Tuning an antibody Fv against a DUF59 domain-containing protein

The starting design was an antibody Fv that sat across the strands of a DUF59 domain-containing protein from Actinomycetes, with one loop reaching a neighbouring helix. All structures and changes in binding here were computed, not measured.

Target: MPSVDLDEQKALDVALGGLVLRELSEDDGVAHLTIEIGRSGLPCVTVTSGTRPLMLPSDELLEAACRLADAHERAGTGLTGAAYRFEKQPSGRWSMAGDFTYAG

Starting Fv: VH: EVKLHQSGAELVNPGASVKISCKAPGYTLGNYYMEWVKQRPGHGLEWIGEIFFADGDTNYNEKFKDKATFTADTSSNTAYMQLSSLTSDDSAVYYCAKDFFEYWGQGTTVTVSS VL: DIELTQSPSSMYASLGERVTITCKASQDIDNYLNWFQQKPGKSPKTLIYHTSYKIDGVPSRFSGSGSGQDYSLIISSLEFEDMGIYYCLQKYSYPWTFGGGTKLELK

In silico complex, binder last:
């Protein structure tokens, strides 16, 4: 099965996560990042948080989403989407989960 | 869908130890907690504790801190829970769960012979 | 430890009925509450996290609400496959604790 290099995928995930978290307010306890990759290969990026139901993605976040799409295109994985979920723990630490979808 | 795969059922003598594995297939982010849960008839669900995959940081329910030990192997995406000094009270189904309890393992039945 | 009290402990309901299950915490848990469904012989399945955020693939008839000490899981129109035991879980303060469960049976 084709896959993106694990170190590259980890670096992409860390970059995407950091760019989302830096835009959240102290009152946020959850956030979501959705990246949809259409036939053109250009990602559509949606960001929401508990306090802001729609956030304008930063240029840096859009660039990071493009890097994710490009990496998967080069690897031939057939990636069509990535969904990242963020939850603030009682300690103040944020945990992060990601789910990827692929063309059948 | 994505599944956590736990090691198989264990039948063991009192006083022994068991080590349950929980493997996530493929790549997973290290920025998550793997949670461990015990289920017995009449005792509902009990949280045993958790391990943060990226750095091995652990949080144990005080009730289980002398019973359970967590480890993680990030290269294989596998978490482990060792249960020690087994008694009949340890007979249960044990689950792992990750990603905000979204994904659960199939459960591992541990039976401590009397 | 934070105690979660679920109500009712069991119930019968008809297809298409609106079902509400409640979870009351012994203190304010600031929306750190999850809902799970468990069918006989199966592992739990998460429905909702952080009070109201639905897991992908969970049917639209499920929703969660609440704040402070009082939380609810709502099934807007009961279906055959919704039979099982429902649990709440708090992630506000260690140790994480589960409610005692609500057994939902079809009439």

HC and LC mark the binder's heavy and light chains, each numbered sequentially. HC F100, in CDR-H3, lay against target R85, F86, E87 and S95. HC Y27 and L29 met the helix, HC D55 and D57 formed salt bridges with target R93, and LC Y49, H50 and Y53 covered the patch around target V30 and H32. Each variant was compared with the baseline, meaning the best design up to that point.

Bearing HC Y27G, the binder was predicted to bind with about unchanged strength. This CDR-H1 tyrosine had rested on target L6 and Q9 and hydrogen-bonded to target D13, whereas glycine only grazed L6. HC F100 also picked up target A97. The ring's helix contacts apparently mattered less than they looked.

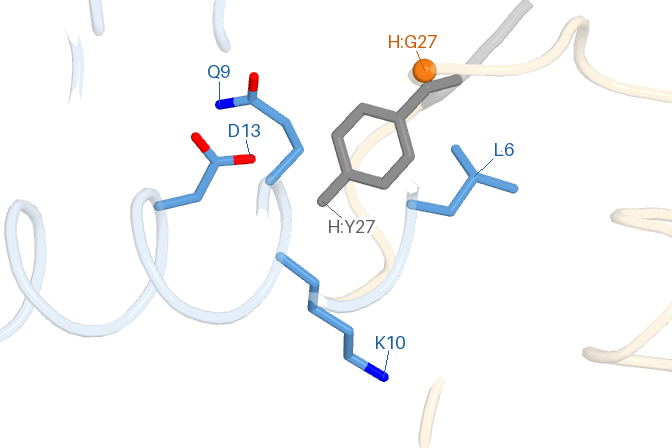
HC Y27G beside target L6, Q9, K10 and D13, with the old side chain gray, the new one orange and target residues blue. Throughout, dashed lines are the polar contacts of just the one model drawn; the text follows the consensus of the predictions, so the two can differ.

HC Y27Q left predicted binding flat against the baseline. Glutamine traded the helix for packing against target F100 and a hydrogen bond to target Y102, while the backbone hydrogen bond between HC N31 and target M96 disappeared. The gains and losses may have cancelled.

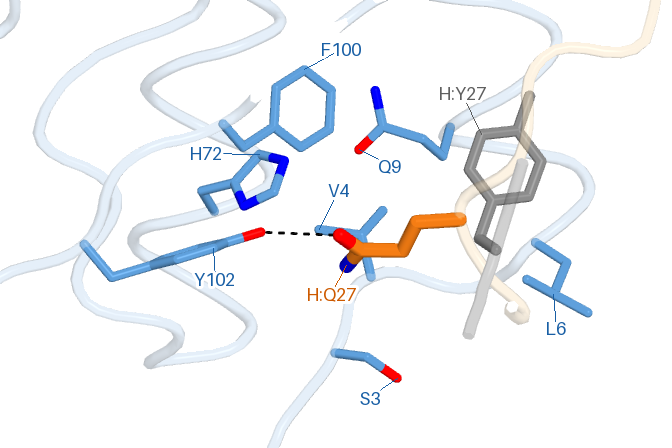
HC Y27Q with target L6, Q9, F100 and Y102.

With LC H50W, computed binding stayed put. Both rings leaned on target V30 from CDR-L2, so the bigger one found no new partner. An added contact between HC F100 and target M96 made no evident difference.

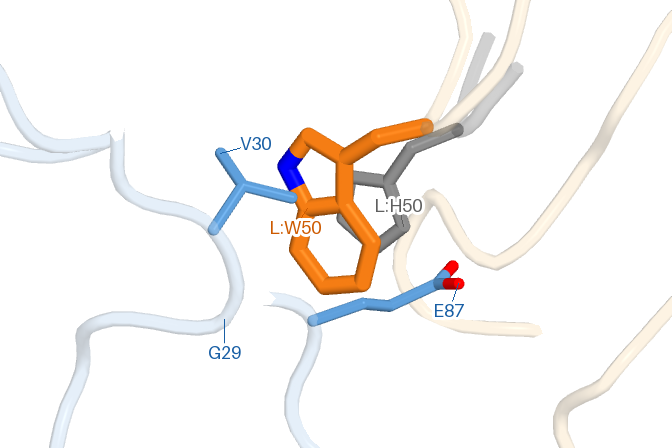
LC H50W beside target G29, V30 and E87.

The HC F52L variant was expected to be about as able to bind as the baseline. The CDR-H2 phenylalanine had lain against target R93, and leucine held no lasting contact. The HC D55 salt bridge and HC N31 backbone bond also went, though new packing, including LC Y32 on target P90, may have compensated.

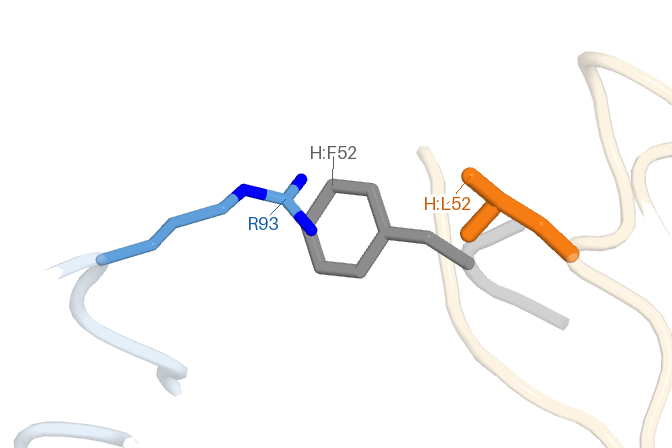
HC F52L and target R93.

HC N31L was modelled as binding-neutral. The hydrogen bond to target M96 survived, as it used only backbone atoms, and leucine added hydrophobic contact with target V14 and M96. The contacts did not explain why that sensible match brought no gain.

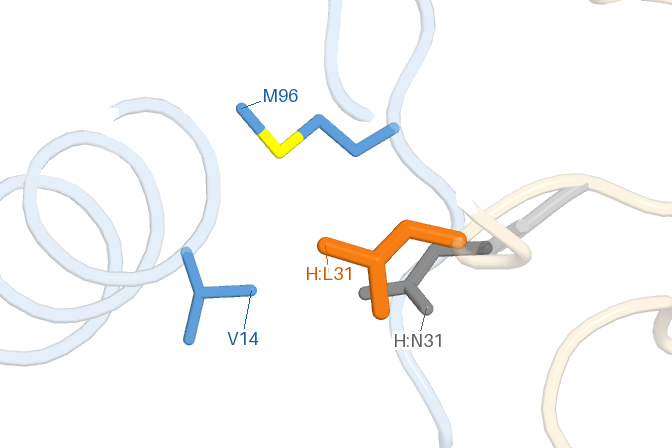
HC N31L beside target V14 and M96.

For LC K54R, predicted binding was higher, and this became the baseline. Neither lysine nor arginine at this CDR-L2 position touched the target consistently, and both are positive, so the contacts offered no explanation.

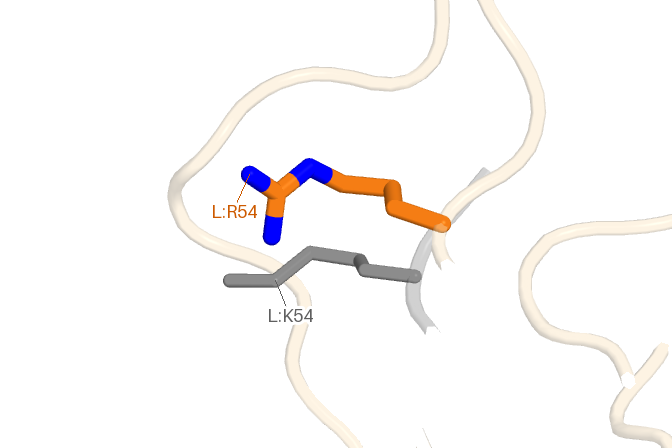
LC K54R, with no target residue near enough to draw.

Bearing HC Y103E, the binder was predicted to bind less strongly. The tyrosine at the end of CDR-H3 had hydrogen-bonded to target D99, and glutamate found no partner. Losing that bond probably hurt, and a carboxylate is also a poor neighbour for an aspartate.

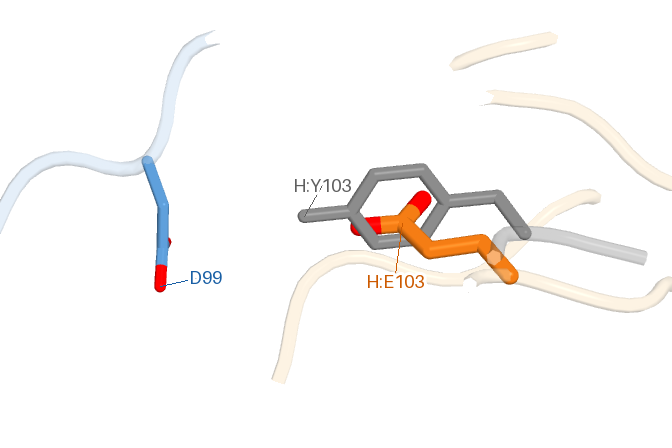
HC Y103E and target D99.

LC Y49T took computed binding down from the baseline. This framework tyrosine had hydrogen-bonded to target H32 and pressed against target R85, while threonine merely brushed target V30. The Fv shifted, gaining a salt bridge from HC K98 to target D99 but losing packing at HC Y27 and F52. The long aromatic side chain seemed to help set the binding orientation.

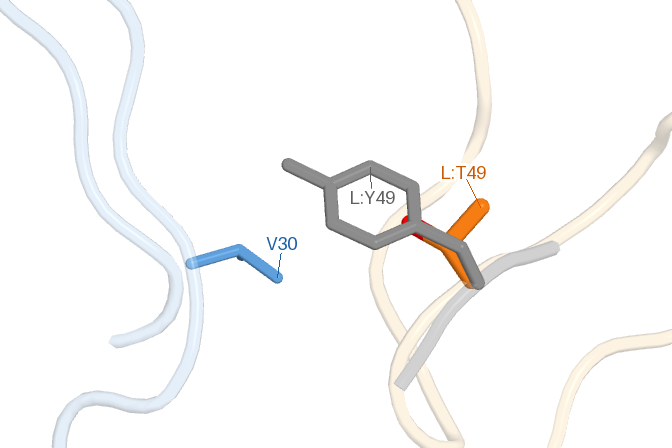
LC Y49T near target V30, with the old binder laid onto the new pose.

With HC F100Y, predicted binding went down. Phenylalanine had touched target R85, F86, E87 and S95, but tyrosine kept only S95. The site probably had no good way to accommodate the hydroxyl, which needs both room and a hydrogen-bond partner when buried.

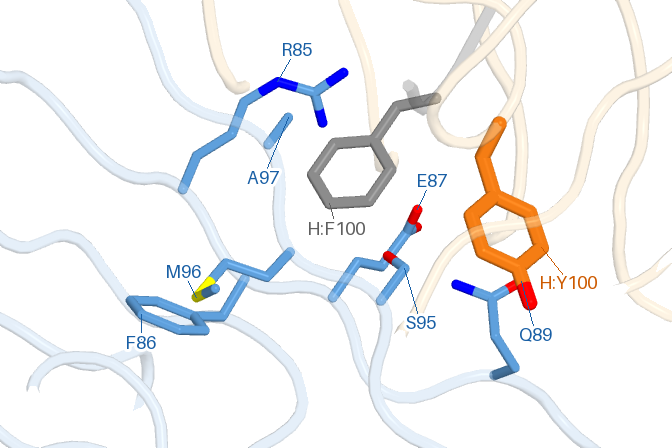
HC F100Y among target R85, F86, E87 and S95.

The HC F100N variant was expected to be far less able to bind, and it could not be placed reliably on the target. There were therefore no new contacts to interpret, but a small polar amide presumably could not replace a broad nonpolar ring lying across the strands.

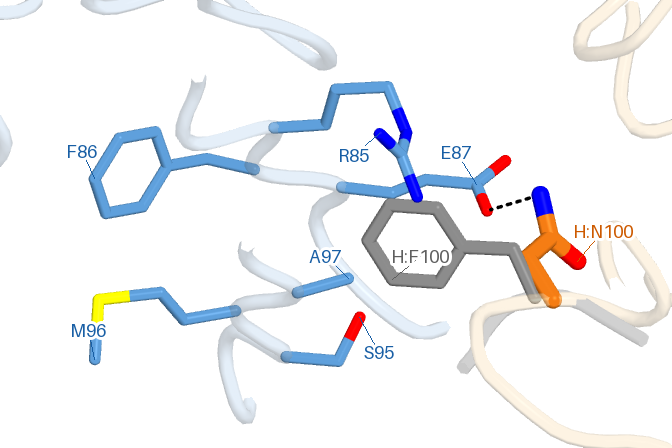
HC F100N with target R85, F86, E87, S95, M96 and A97.

LC W96S was a predicted gain for binding, and it joined LC K54R in the baseline. The CDR-L3 tryptophan had rested on target P90, while serine made no stable contact. LC Y32 lost its hydrogen bond to the target K88 backbone, but HC Y33 gained one to target S91, and LC Y94 gained one to that residue's backbone. Removing bulk may have let this target loop settle against the two tyrosines.

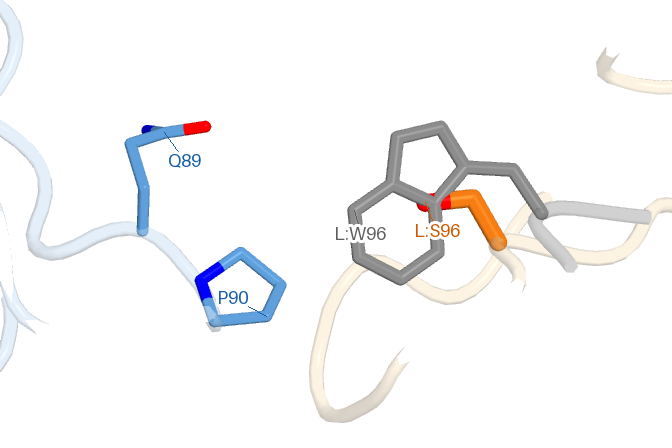
LC W96S beside target Q89 and P90.

For HC Y27T, modelled binding was steady. Threonine gave up the tyrosine's contacts with target L6, Q9, K10 and D13. Like glycine and glutamine before it, it suggested that this ring was dispensable.

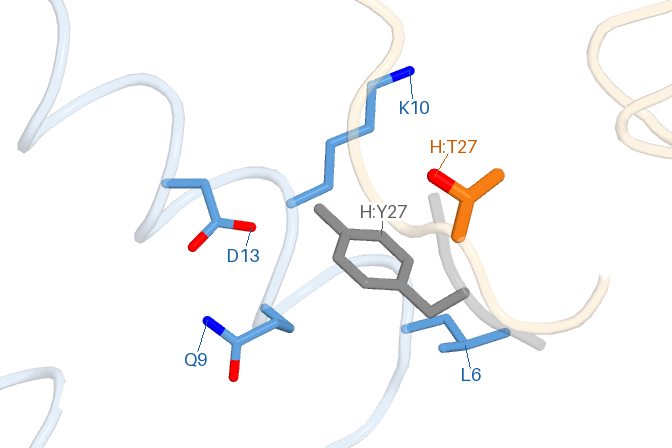
HC Y27T with target L6, Q9, K10 and D13.

Bearing LC Y92H, the binder was predicted to bind about as strongly as before. Either side chain only skimmed target P90 from CDR-L3, so there was probably little to lose or gain.

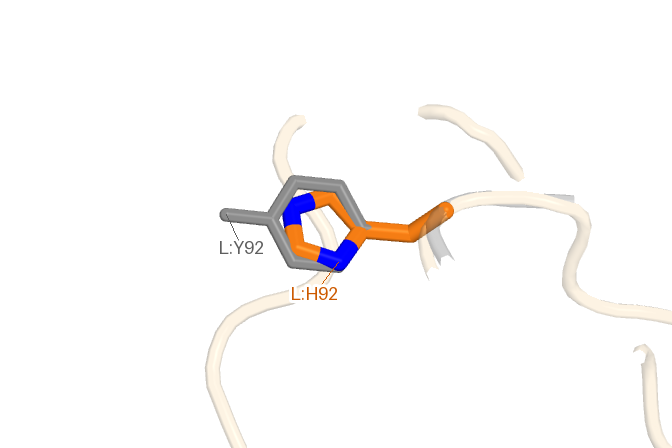
LC Y92H, with no target residue close enough to show.

LC K91T brought computed binding below the baseline. This CDR-L3 lysine, paired with target E87 in the starting design, was by now hydrogen-bonded to target Q89. Threonine made only glancing contact with target E87 and P90, likely being too short to replace that bond. LC Y32 regained its bond to the target K88 backbone, evidently without making up the difference.

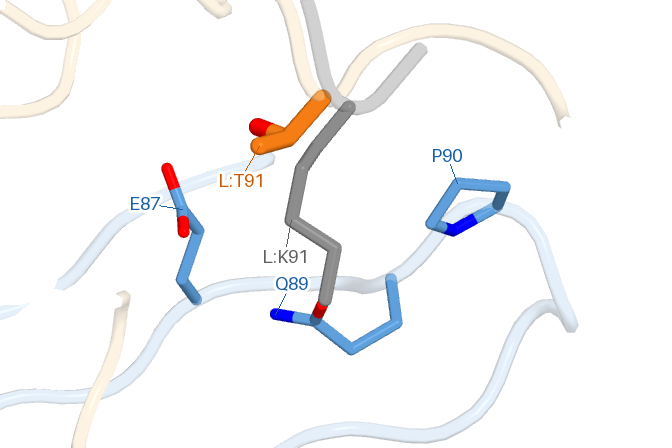
LC K91T beside target E87, Q89 and P90.

When HC F100Y was made again, now alongside LC W96S, predicted binding went down. The phenylalanine's footprint had grown to include target M96 and A97, and tyrosine lost all of it, scarcely reaching target Q89. The hydroxyl thus appeared unwelcome in both backgrounds.

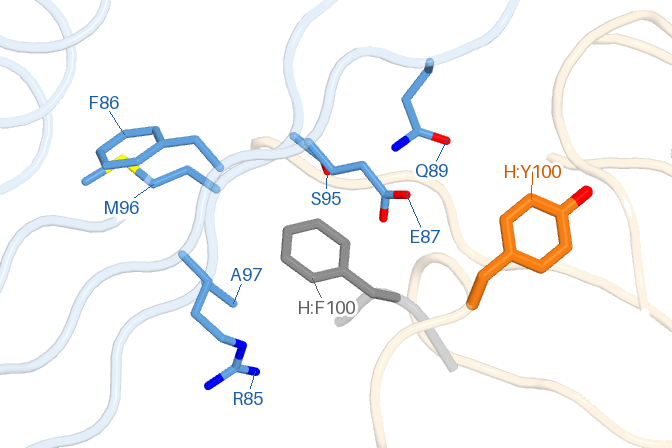
HC F100Y with target R85, E87, Q89, S95, M96 and A97.

The HC Y33G variant was expected to be less able to bind. The CDR-H1 tyrosine had packed against target Q89 and hydrogen-bonded to target S91, and glycine did neither. The bonds from HC N31 and LC Y94 to the target backbone went too, suggesting that the ring supported nearby contacts or that glycine loosened the loop.

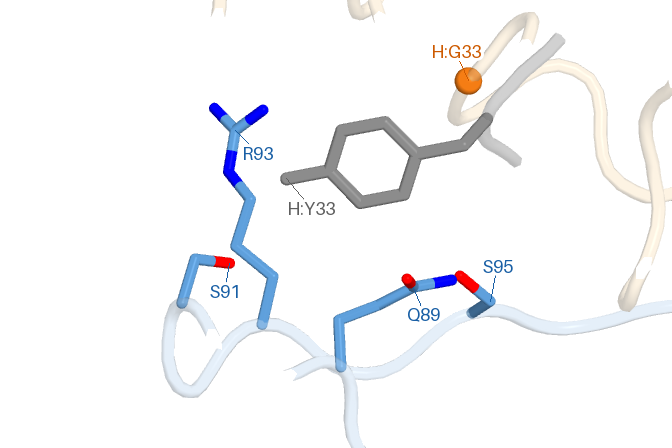
HC Y33G beside target Q89, S91, R93 and S95.

HC F101N was a computed gain for binding and was carried forward. Neither residue held a contact with the target, but the surroundings changed. HC D99 swapped packing on target A97 for a hydrogen bond to target S95, and HC Y33 and D57 added packing on target S91 and R93, respectively. HC E102 lost its salt bridge to target R85, and HC L29 left target A97. An indirect adjustment of CDR-H3 was a plausible cause of the gain.

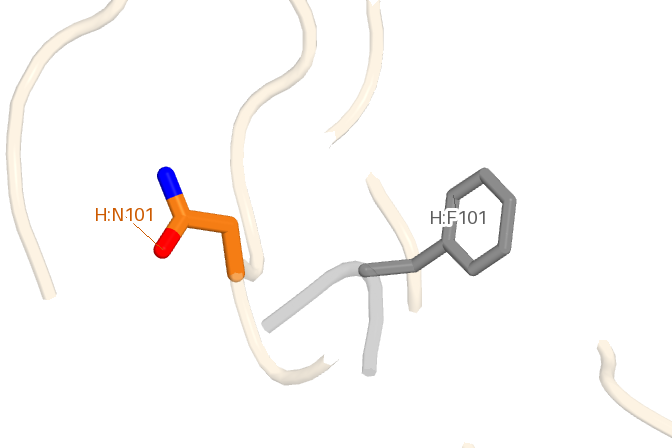
HC F101N, with no target residue within drawing range.

The best design combined LC K54R, LC W96S and HC F101N. It was predicted to bind far better than the start, with a confidently modelled interface.

Final Fv: VH: EVKLHQSGAELVNPGASVKISCKAPGYTLGNYYMEWVKQRPGHGLEWIGEIFFADGDTNYNEKFKDKATFTADTSSNTAYMQLSSLTSDDSAVYYCAKDFNEYWGQGTTVTVSS VL: DIELTQSPSSMYASLGERVTITCKASQDIDNYLNWFQQKPGKSPKTLIYHTSYRIDGVPSRFSGSGSGQDYSLIISSLEFEDMGIYYCLQKYSYPSTFGGGTKLELK

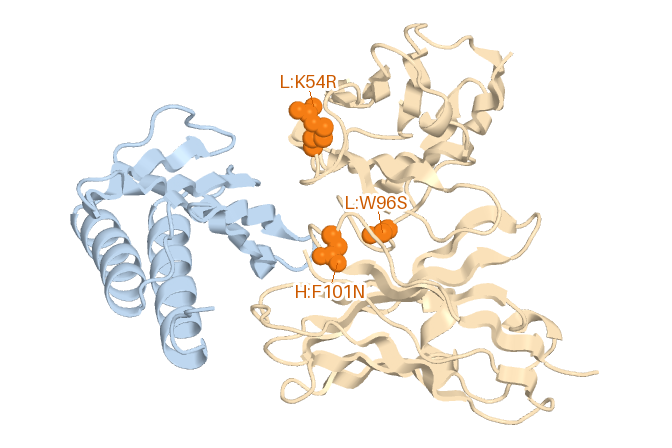
The final complex, with the target pale blue, the binder pale orange and the side chains of LC K54R, LC W96S and HC F101N as orange spheres.

Overall, the predictions favored phenylalanine at HC 100, spread over target R85 to E87 and S95 to A97. Around it, they favored tyrosine at LC 49 for target H32 and R85, tyrosine at HC 33 for target Q89 and S91, and a long hydrogen-bond donor, lysine, at LC 91. Acidic HC D55 and D57 complemented target R93, though neither was mutated. HC 27, 31 and 52 and LC 50 and 92 tolerated the replacements tried.

The predicted gains all came from side chains with no stable target contact of their own: arginine at LC 54, and small polar residues in place of bulky aromatics at LC 96 and HC 101. What the predictions argued against was adding polarity at HC 100, shortening HC 33, LC 49 or LC 91, and replacing HC Y103 with an acid near target D99.